Recognition of a bacterial PqqD family protein by an antibody Fv

Target, a PqqD family protein: MAVDYPKQRSDISIRAVAGEMVVLDLGGKQIHQLNSTASFIWERCNGQRTVAEIAEELTGAFDVNHEAAREAVEATLRRLDELGLLERARN

Starting antibody Fv: VH: QVKLVESGGGVVQPGRSLRLSCEASGFTVSKYSMHWVRQAPGKGLEWVAVIFGIEGFIYYADSVKGRFTISRDNSKNTVFMQMDSLRAEDTAVYYCHRTGSSSYDSGYYWGQGTLVTVSS VL: DIQMTQSPSTLSASVGDRVTITCRASQFIDTALAWYQQKPGKAPKLLIYKASNLESGVPSRFSGSGSETHFTLTISSLQPDDVATYYCQERYSNPYTFGQGTKVEIK

Structure prediction before any mutation:
């Protein structure tokens, strides 16, 4: 599904460990560890940034061009959505 | 001290294969984008391939797609390029090239190059 | 693919002269442009990244400017050590395309 403004679920706890995020899904009783790239993208899933805007920020932080950044953001968002970590667009 | 050392170049006949190696020291290859750039004798620079530090995405120049394969072996801190179905126009010095860990990182490095000559 | 056109192809100037090399992209590349210096028999060396950022250790007589499609590399006072071939490269999209090069010589 297209996600115009990706947003973290509000009922998730986050802890940084060695520069990577550990996401605690208490409702699903699961723990997810995000690599540095996924952590960067996850932090920007605040409901106020488009996929294109997140990708642009990625090009500013990582050695990546716009094409590769877009692919990385889209791939990461698909994984986060499959894990049930993103809020669905309802309101 | 960052250092890149290419090897594996040589003289081969058209249609044959070569494998280039780029051994890195002073940094971890998987954290950086690693490129191959070539320069034919007397000619300019031509970008050939990249394996990005981010997610390990791989891209090739159209002139080598389907024939060349970039890879890395993190246990050896080495980047490879397998070159199959070599053609005369592939004759060049091949440089291993590291770009920074971010787009504002000034840590671009080049190896000294390895010569590949494809001739009958 | 993006085409990168450098001009001039060859430039001859005296020590102390201001030298300008231009690079034009066939399409928008924002500021995703690098400049390299290559001396005979040597690997290229980064001078400028993101169009205008001077690489550490590069003499301050080098500067870059431009955005979108038109870029320049300037050497404010040419020195004998600056005899080399200079390349621009777009880093906006794959494939990363180099310009054809500009050879700078001393009269």
């Amino acid at each position: 599904m297209a996600v115009d403004y990706p947003k973290q679920r509000s009922d998730i706890s986050i802890r940084a460990v060695a520069g990577e995020m550990v996401v605690l899904d208490l409702g699903g009783k699961q723990i997810h560890q995000l690599n540095s790239t996924a952590s960067f993208i996850w932090e920007r899933c605040n409901g106020q940034r488009t996929v294109a805007e997140i990708a642009e920020e990625l090009t500013g932080a990582f050695d990546v061009n716009h094409e590769a950044a877009r692919e990385a953001v889209e791939a990461t968002l698909r994984r986060l959505d499959e894990l049930g970590l993103l809020e669905r667009a309802r309101n | 001290q960052v250092k890149l050392v290419e090897s594996g170049g040589g003289v081969v006949q058209p249609g044959r294969s070569l494998r280039l190696s780029c051994e890195a020291s002073g940094f971890t290859v998987s954290k950086y984008s690693m490129h191959w750039v070539r320069q034919a004798p007397g000619k300019g620079l031509e970008w050939v391939a990249v394996i990005f530090g981010i997610e390990g995405f791989i891209y090739y120049a159209d002139s080598v797609k389907g024939r060349f394969t970039i890879s890395r072996d993190n246990s050896k801190n080495t980047v490879f390029m397998q070159m199959d179905s070599l053609r005369a126009e592939d004759t060049a010095v091949y440089y291993c090239h590291r770009t920074g860990s971010s787009s504002y990182d000034s840590g671009y490095y080049w190896g000294q190059g390895t010569l590949v000559t494809v001739s009958s | 693919d993006i085409q990168m056109t450098q001009s001039p192809s060859t430039l001859s100037a005296s020590v102390g002269d201001r030298v300008t090399i231009t690079c034009r992209a066939s399409q928008f590349i924002d500021t995703a442009l690098a400049w390299y210096q290559q001396k005979p028999g040597k690997a290229p060396k980064l001078l400028i990244y993101k169009a205008s950022n001077l690489e550490s250790g590069v003499p301050s007589r080098f500067s870059g400017s431009g955005s979108e499609t038109h870029f320049t590399l300037t050497i404010s006072s040419l020195q004998p050590d600056d005899v080399a071939t200079y390349y621009c490269q777009e880093r906006y999209s794959n494939p990363y395309t180099f310009g054809q090069g500009t050879k700078v010589e001393i009269k």

The site is a target loop, Phe62 to Asn65, and the helical surface around it. In the starting design, heavy-chain CDR-H2 lays Phe52, Ile54, Phe57 and Tyr59 against a largely nonpolar patch that includes target Val64, Ala68 and Ala72, while heavy-chain Glu55 pairs with target Arg79. CDR-H3 follows the loop, and light-chain CDR-L3 meets target Asp63 and Asn65 to Glu67.

All structures and outcomes here are computed, and no binding has been measured. Numbering is sequential along each chain and follows no antibody scheme. Each variant is made from, and compared with, the reference: the best design up to that point.

(1) The variant with heavy-chain Y104L and light-chain N94L and Y96L is predicted to lose affinity. In the reference, light-chain Asn94 hydrogen-bonds to target Asn65 and Glu67, and Tyr96 both bonds to and packs against Asn65; heavy-chain Tyr104 only grazes target Gly60. The variant cannot be placed reliably on the target. Leucine side chains form no hydrogen bonds, so a poor match to this polar patch is a plausible cause.

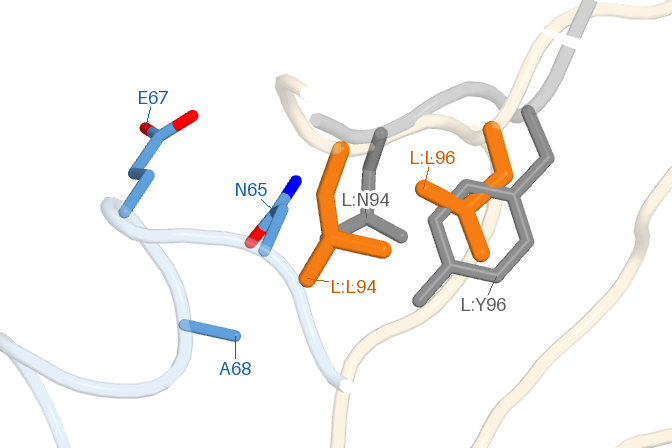
Light-chain N94L and Y96L beside target Asn65, Glu67 and Ala68, with old side chains gray, new ones orange and target residues blue. Only one of the repeated predictions is pictured each time, with dashes for its possible hydrogen bonds; the text goes by what most predictions agree on, which may be fewer bonds.

(2) Heavy-chain F52R and S101P with light-chain Y92F, compared with the reference, are predicted to reduce affinity. Heavy-chain Phe52 covers target Val64 and Ala68, Ser101 makes a backbone hydrogen bond with target Asp63, and light-chain Tyr92 rests on target His66. No dependable pose emerges for the variant. Arginine would bring charge to a nonpolar surface, and proline restricts the backbone and removes its amide hydrogen; either could outweigh the conservative light-chain change.

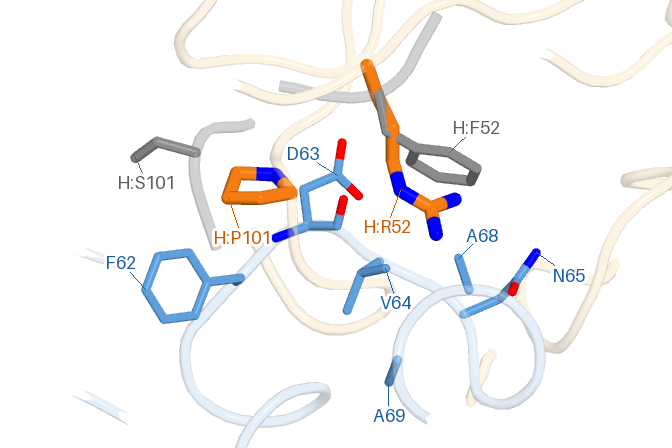
Heavy-chain F52R and S101P, laid onto the earlier pose, near target Asp63, Val64 and Ala68.

(3) With heavy-chain F52P, Y59H and S101Q in place, the binder is expected to hold the target more loosely. Its position becomes uncertain. Proline cannot supply the broad face that Phe52 offers target Val64 and Ala68, and histidine may be too short to reproduce the hydrogen bond from Tyr59 to target Glu71. Glutamine could in principle keep the backbone bond of Ser101, but the three effects cannot be separated.

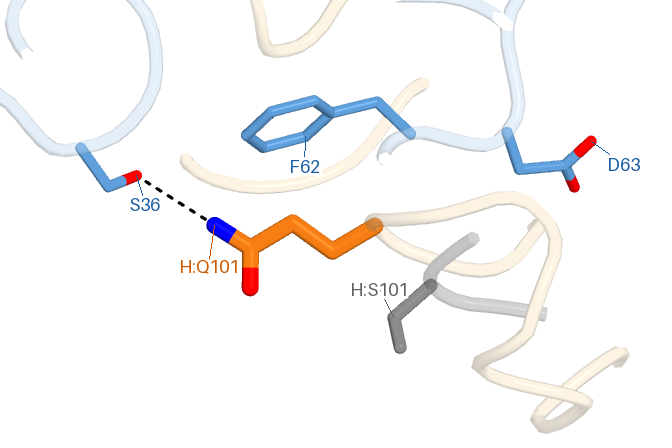
Heavy-chain S101Q near target Ser36, Phe62 and Asp63.

(4) The binder bearing heavy-chain F57W and light-chain Y96R is predicted to engage the target less tightly than the reference does. Heavy-chain Phe57 lies against target Glu71 and Ala72, and light-chain Tyr96 against Asn65. The variant has no well-defined binding mode. Tryptophan may be too bulky for the helix face, or flexible, charged arginine may be a poor substitute for the tyrosine ring.

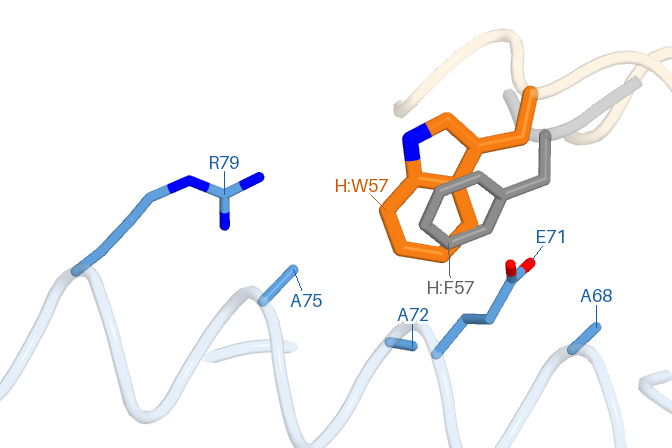
Heavy-chain F57W, laid onto the earlier pose, against target Ala68, Glu71, Ala72, Ala75 and Arg79.

(5) The heavy-chain F57L and G100K variant gains predicted affinity and becomes the reference. Leu57 keeps the phenylalanine's contacts with target Glu71 and Ala72 and adds Ala68, suggesting that a branched aliphatic group fits well over these small helix residues. Gly100 only brushed target Asp63, and Lys100 finds no stable partner. The gain comes despite lost hydrogen bonds from heavy-chain Ser101 and Ser103 to the target backbone. Neither mutation can be credited alone.

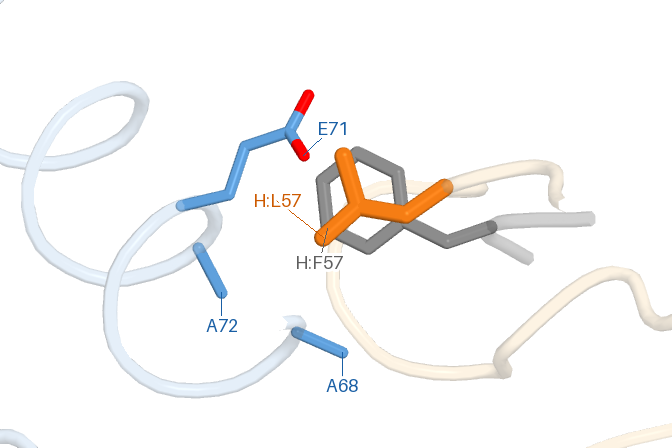
Heavy-chain F57L against target Ala68, Glu71 and Ala72.

(6) Heavy-chain L57K with light-chain R91T is predicted to reduce affinity sharply relative to the new reference. The model no longer settles on a pose. Lysine puts a charge where Leu57 covers two target alanines, and nearby target Glu71 offers no evident rescue. Light-chain Arg91 only skims target Asn65 in this reference, but it forms a salt bridge with Asp63 in the starting design, so its removal may matter too.

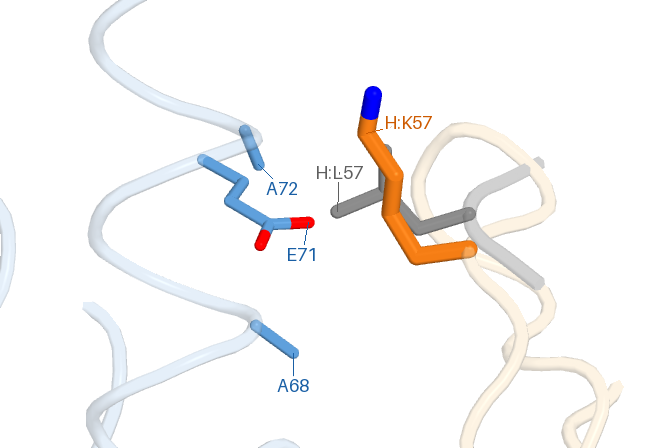
Heavy-chain L57K beside target Ala68, Glu71 and Ala72.

(7) Once heavy-chain T99L is introduced, the modelled binder holds the target more loosely. Thr99 both packs against target Asp63 and hydrogen-bonds to it; Leu99 retains only the packing. This single mutation suggests that nonpolar contact does not make up for a lost polar partner of the carboxylate.

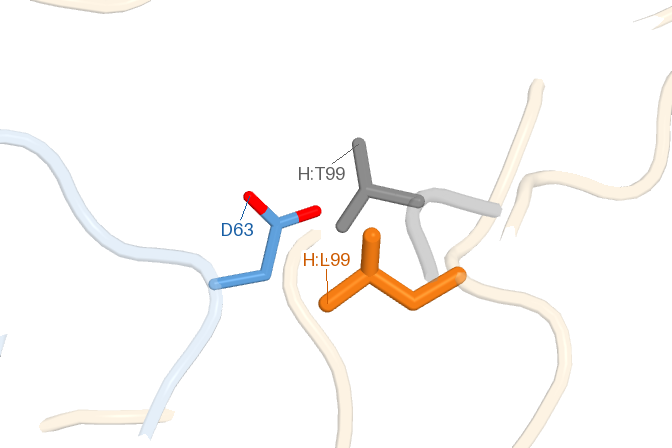
Heavy-chain T99L beside target Asp63.

(8) The binder bearing heavy-chain S33H and I54S and light-chain Y92H is expected to engage the target far less tightly than the reference does. Heavy-chain Ile54 sits among target Thr37, Leu58, Phe62, Val64 and Ala72, a hydrophobic cluster that serine would fill poorly. The histidines replace heavy-chain Ser33, which bonds to the backbone of target Asp63, and light-chain Tyr92, which packs on His66. With all three sites altered, no trustworthy pose remains.

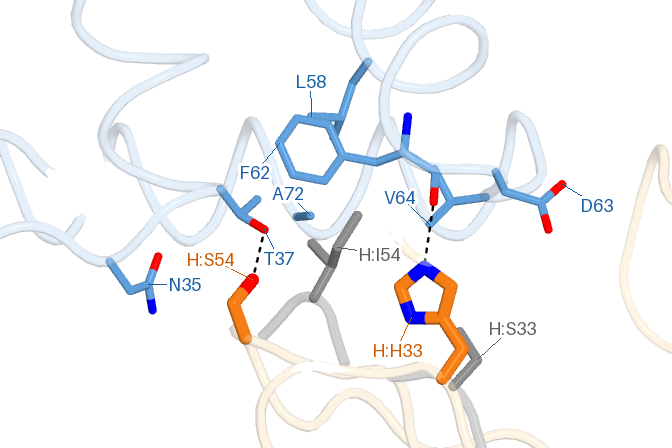
Heavy-chain I54S and S33H among target Thr37, Leu58, Phe62, Asp63, Val64 and Ala72.

(9) The heavy-chain S102A variant roughly keeps its predicted affinity, and the reference is unchanged. Ser102 makes only glancing contact with target Ala61, Phe62 and Asp63. Ala102 forms a backbone hydrogen bond with Asp63, which brings no clear benefit. The serine hydroxyl appears dispensable in this setting.

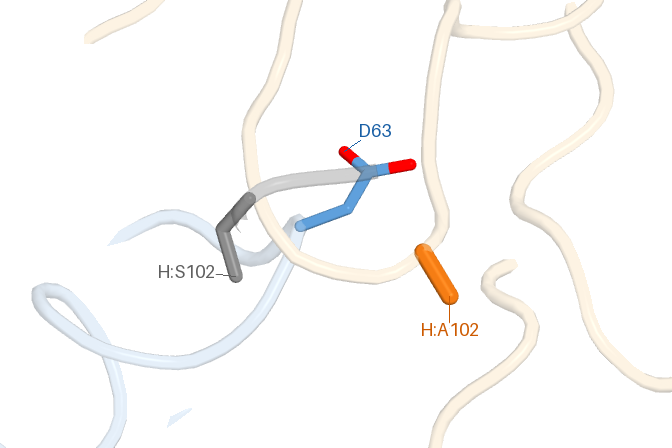
Heavy-chain S102A near target Asp63, with the old binder laid onto the new pose.

(10) Heavy-chain I54G and K100G with light-chain R91M, set against the reference, are predicted to reduce affinity greatly. The variant cannot be docked with any certainty. Glycine at heavy-chain position 54 removes the whole side chain from the target's hydrophobic cluster, an obvious candidate for the loss. Heavy-chain Lys100 and light-chain Arg91 make little direct contact here, although replacing both removes positive charge near an acidic target surface.

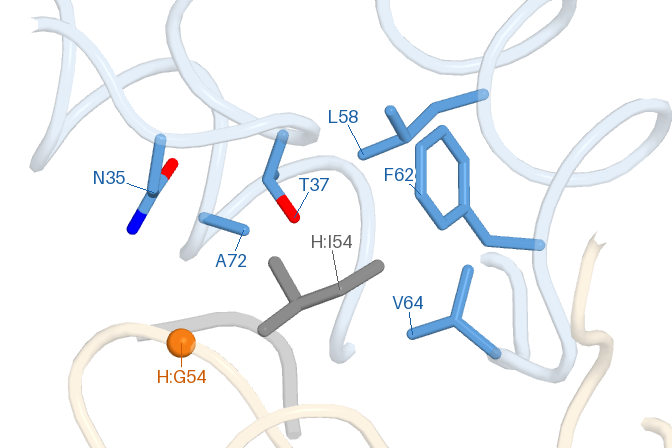
Heavy-chain I54G, laid onto the earlier pose, among target Thr37, Leu58, Phe62, Val64 and Ala72.

(11) With heavy-chain I54F and L57F and light-chain Y92S, the binder is expected to hold the target much more loosely. Again the pose is unresolved. Both heavy-chain positions stay hydrophobic, but rings replace the branched chains that fit around target Ala72, so shape may matter as much as hydrophobicity. Serine also gives up the ring that light-chain Tyr92 presents to target His66.

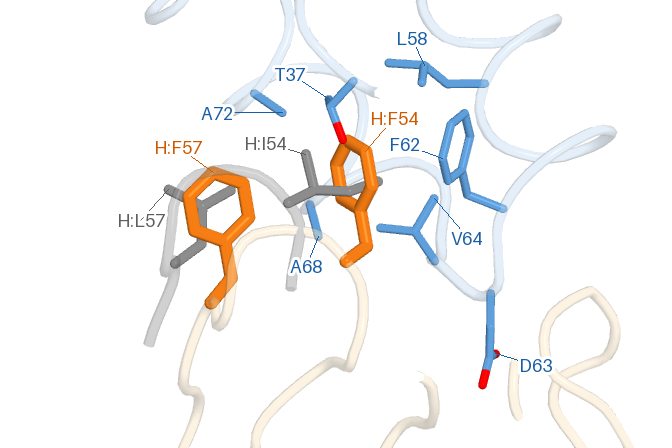
Heavy-chain I54F and L57F near target Thr37, Leu58, Phe62, Val64, Ala68 and Ala72.

(12) The binder bearing heavy-chain S103F is predicted to engage the target more tightly than the reference does, and replaces it. Ser103 offered a hydrogen bond to the backbone of target Ala61. Phe103 bonds to Ala61 through its own backbone and packs along target Gly60 to Asp63, where the small glycine and alanine presumably leave room for a ring.

Contacts nearby rearrange as well. Heavy-chain Lys100 now packs on target Asp63, Ser101 regains its backbone bond to that residue, and Tyr108 adds a hydrogen bond to it. Heavy-chain Thr99 loses its bond to Asp63, and Ile54 its contact with target Val64.

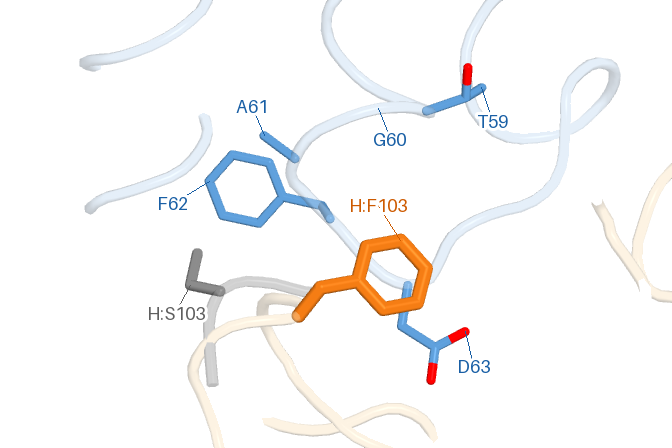
Heavy-chain S103F along target Thr59 to Asp63.

(13) The variant with heavy-chain S101D and Y104E and light-chain S93V gains predicted affinity and is carried forward as the reference. Heavy-chain Asp101 keeps the serine's backbone bond to target Asp63, and adds packing on Phe62 and a hydrogen bond to Ser36, whose hydroxyl is a natural partner for a carboxylate. Heavy-chain position 104 has no lasting contact before or after, and light-chain position 93 still just grazes target Asn65 and Glu67. Asp101 is the likeliest contributor, though it is not tested alone.

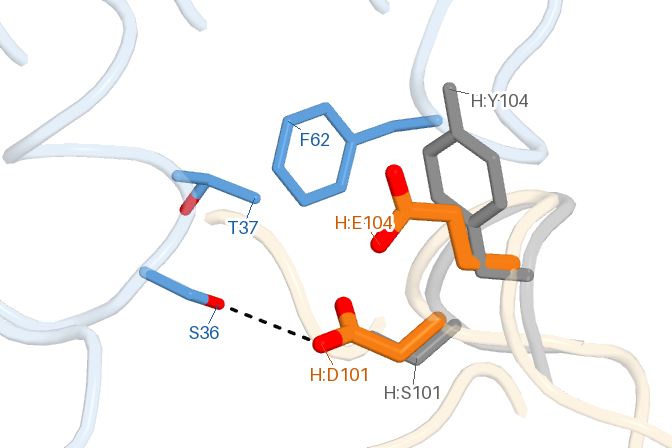
Heavy-chain S101D and Y104E with target Ser36, Thr37 and Phe62.

(14) Heavy-chain K100G, compared with the reference, is predicted to reduce affinity markedly. Lys100 now packs on target Asp63 and bonds to it through the binder's backbone, whereas glycine hardly reaches it. The pose shifts: heavy-chain Tyr108 stops packing on Asp63, and light-chain Lys50 loses its bond to the backbone of target Gly60. Separating light-chain Asp30 from the like-charged target Glu56 does not compensate. Lysine probably supports the CDR-H3 conformation as well as supplying contact, since no salt bridge is seen for it.

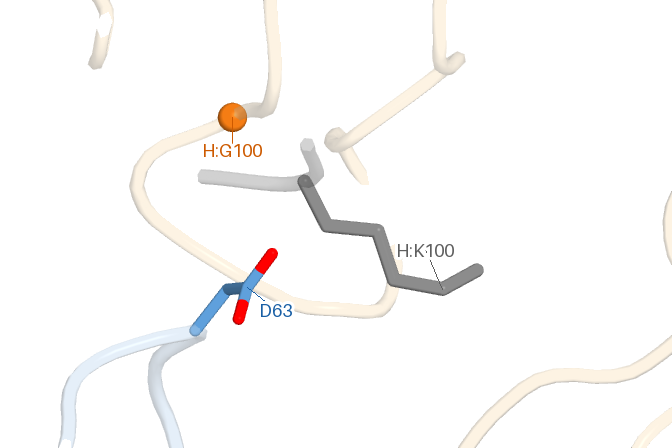
Heavy-chain K100G beside target Asp63.

(15) Once heavy-chain F103L and Y108R are introduced, the modelled binder holds the target far more loosely. Leu103 still covers target Gly60 and Ala61 but loses Phe62, Asp63 and the backbone bond to Ala61. Arg108, despite its complementary charge, fails to take over the bond and packing that Tyr108 gave Asp63. Heavy-chain Lys100 also stops packing on Asp63, and light-chain Lys50 releases Gly60. One or both rings appear to hold this network together.

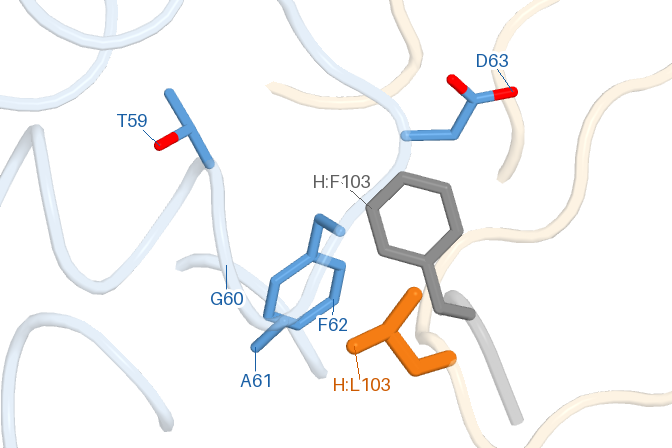
Heavy-chain F103L along target Thr59 to Asp63.

(16) The binder bearing heavy-chain S102D and light-chain Y96L is predicted to engage the target much less tightly than the reference does. No reliable pose is found. Heavy-chain Ser102 packs on target Phe62; alanine was tolerated here earlier, but aspartate adds a charge beside an aromatic ring and close to target Asp63. Leucine again removes the hydrogen bond from light-chain Tyr96 to target Asn65. Either could be responsible.

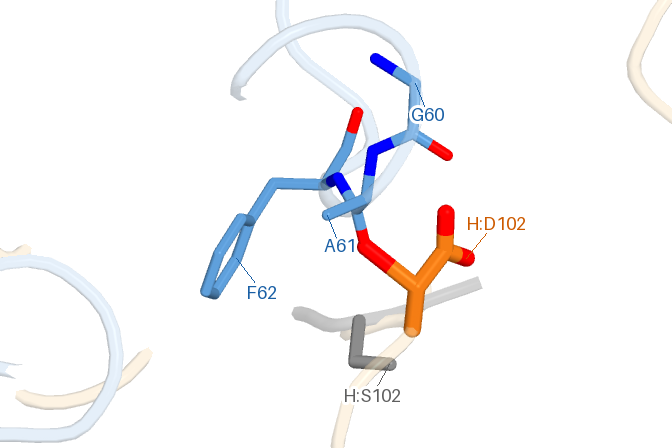
Heavy-chain S102D near target Gly60, Ala61 and Phe62.

Variant 13 is the best design overall, with a confidently modelled interface and predicted binding far better than that of the starting design. It carries heavy-chain F57L, G100K, S101D, S103F and Y104E, and light-chain S93V.

Final antibody Fv: VH: QVKLVESGGGVVQPGRSLRLSCEASGFTVSKYSMHWVRQAPGKGLEWVAVIFGIEGLIYYADSVKGRFTISRDNSKNTVFMQMDSLRAEDTAVYYCHRTKDSFEDSGYYWGQGTLVTVSS VL: DIQMTQSPSTLSASVGDRVTITCRASQFIDTALAWYQQKPGKAPKLLIYKASNLESGVPSRFSGSGSETHFTLTISSLQPDDVATYYCQERYVNPYTFGQGTKVEIK

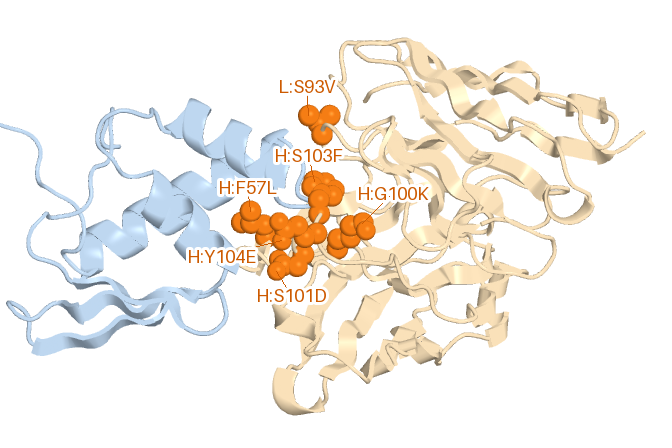
The final complex, with the target pale blue, the binder pale orange and side chains that differ from the start as orange spheres.

The predictions favor a binder that surrounds target Asp63 and follows the adjoining backbone. The clearest evidence supports an aromatic ring at heavy-chain position 103 and lysine over glycine at 100. In the best design these are joined by heavy-chain Asp101 reaching target Ser36, a small neutral residue at 102, and heavy-chain Tyr108 and light-chain Arg91 as partners for Asp63.

On the helical face, the predictions favor heavy-chain Phe52 over target Val64 and Ala68 and branched aliphatic side chains at heavy-chain positions 54 and 57, with Glu55 and Tyr59 meeting target Arg79 and Glu71. Target Asn65 to Glu67 appears best served by light-chain Asn94 and Tyr96 for hydrogen bonds and Tyr92 for packing. The changes to avoid, mostly inferred from combined mutations, are positive charge or a large change of size at the nonpolar CDR-H2 positions, and leucine in place of the hydrogen-bonding side chains that face target Asp63 and Asn65.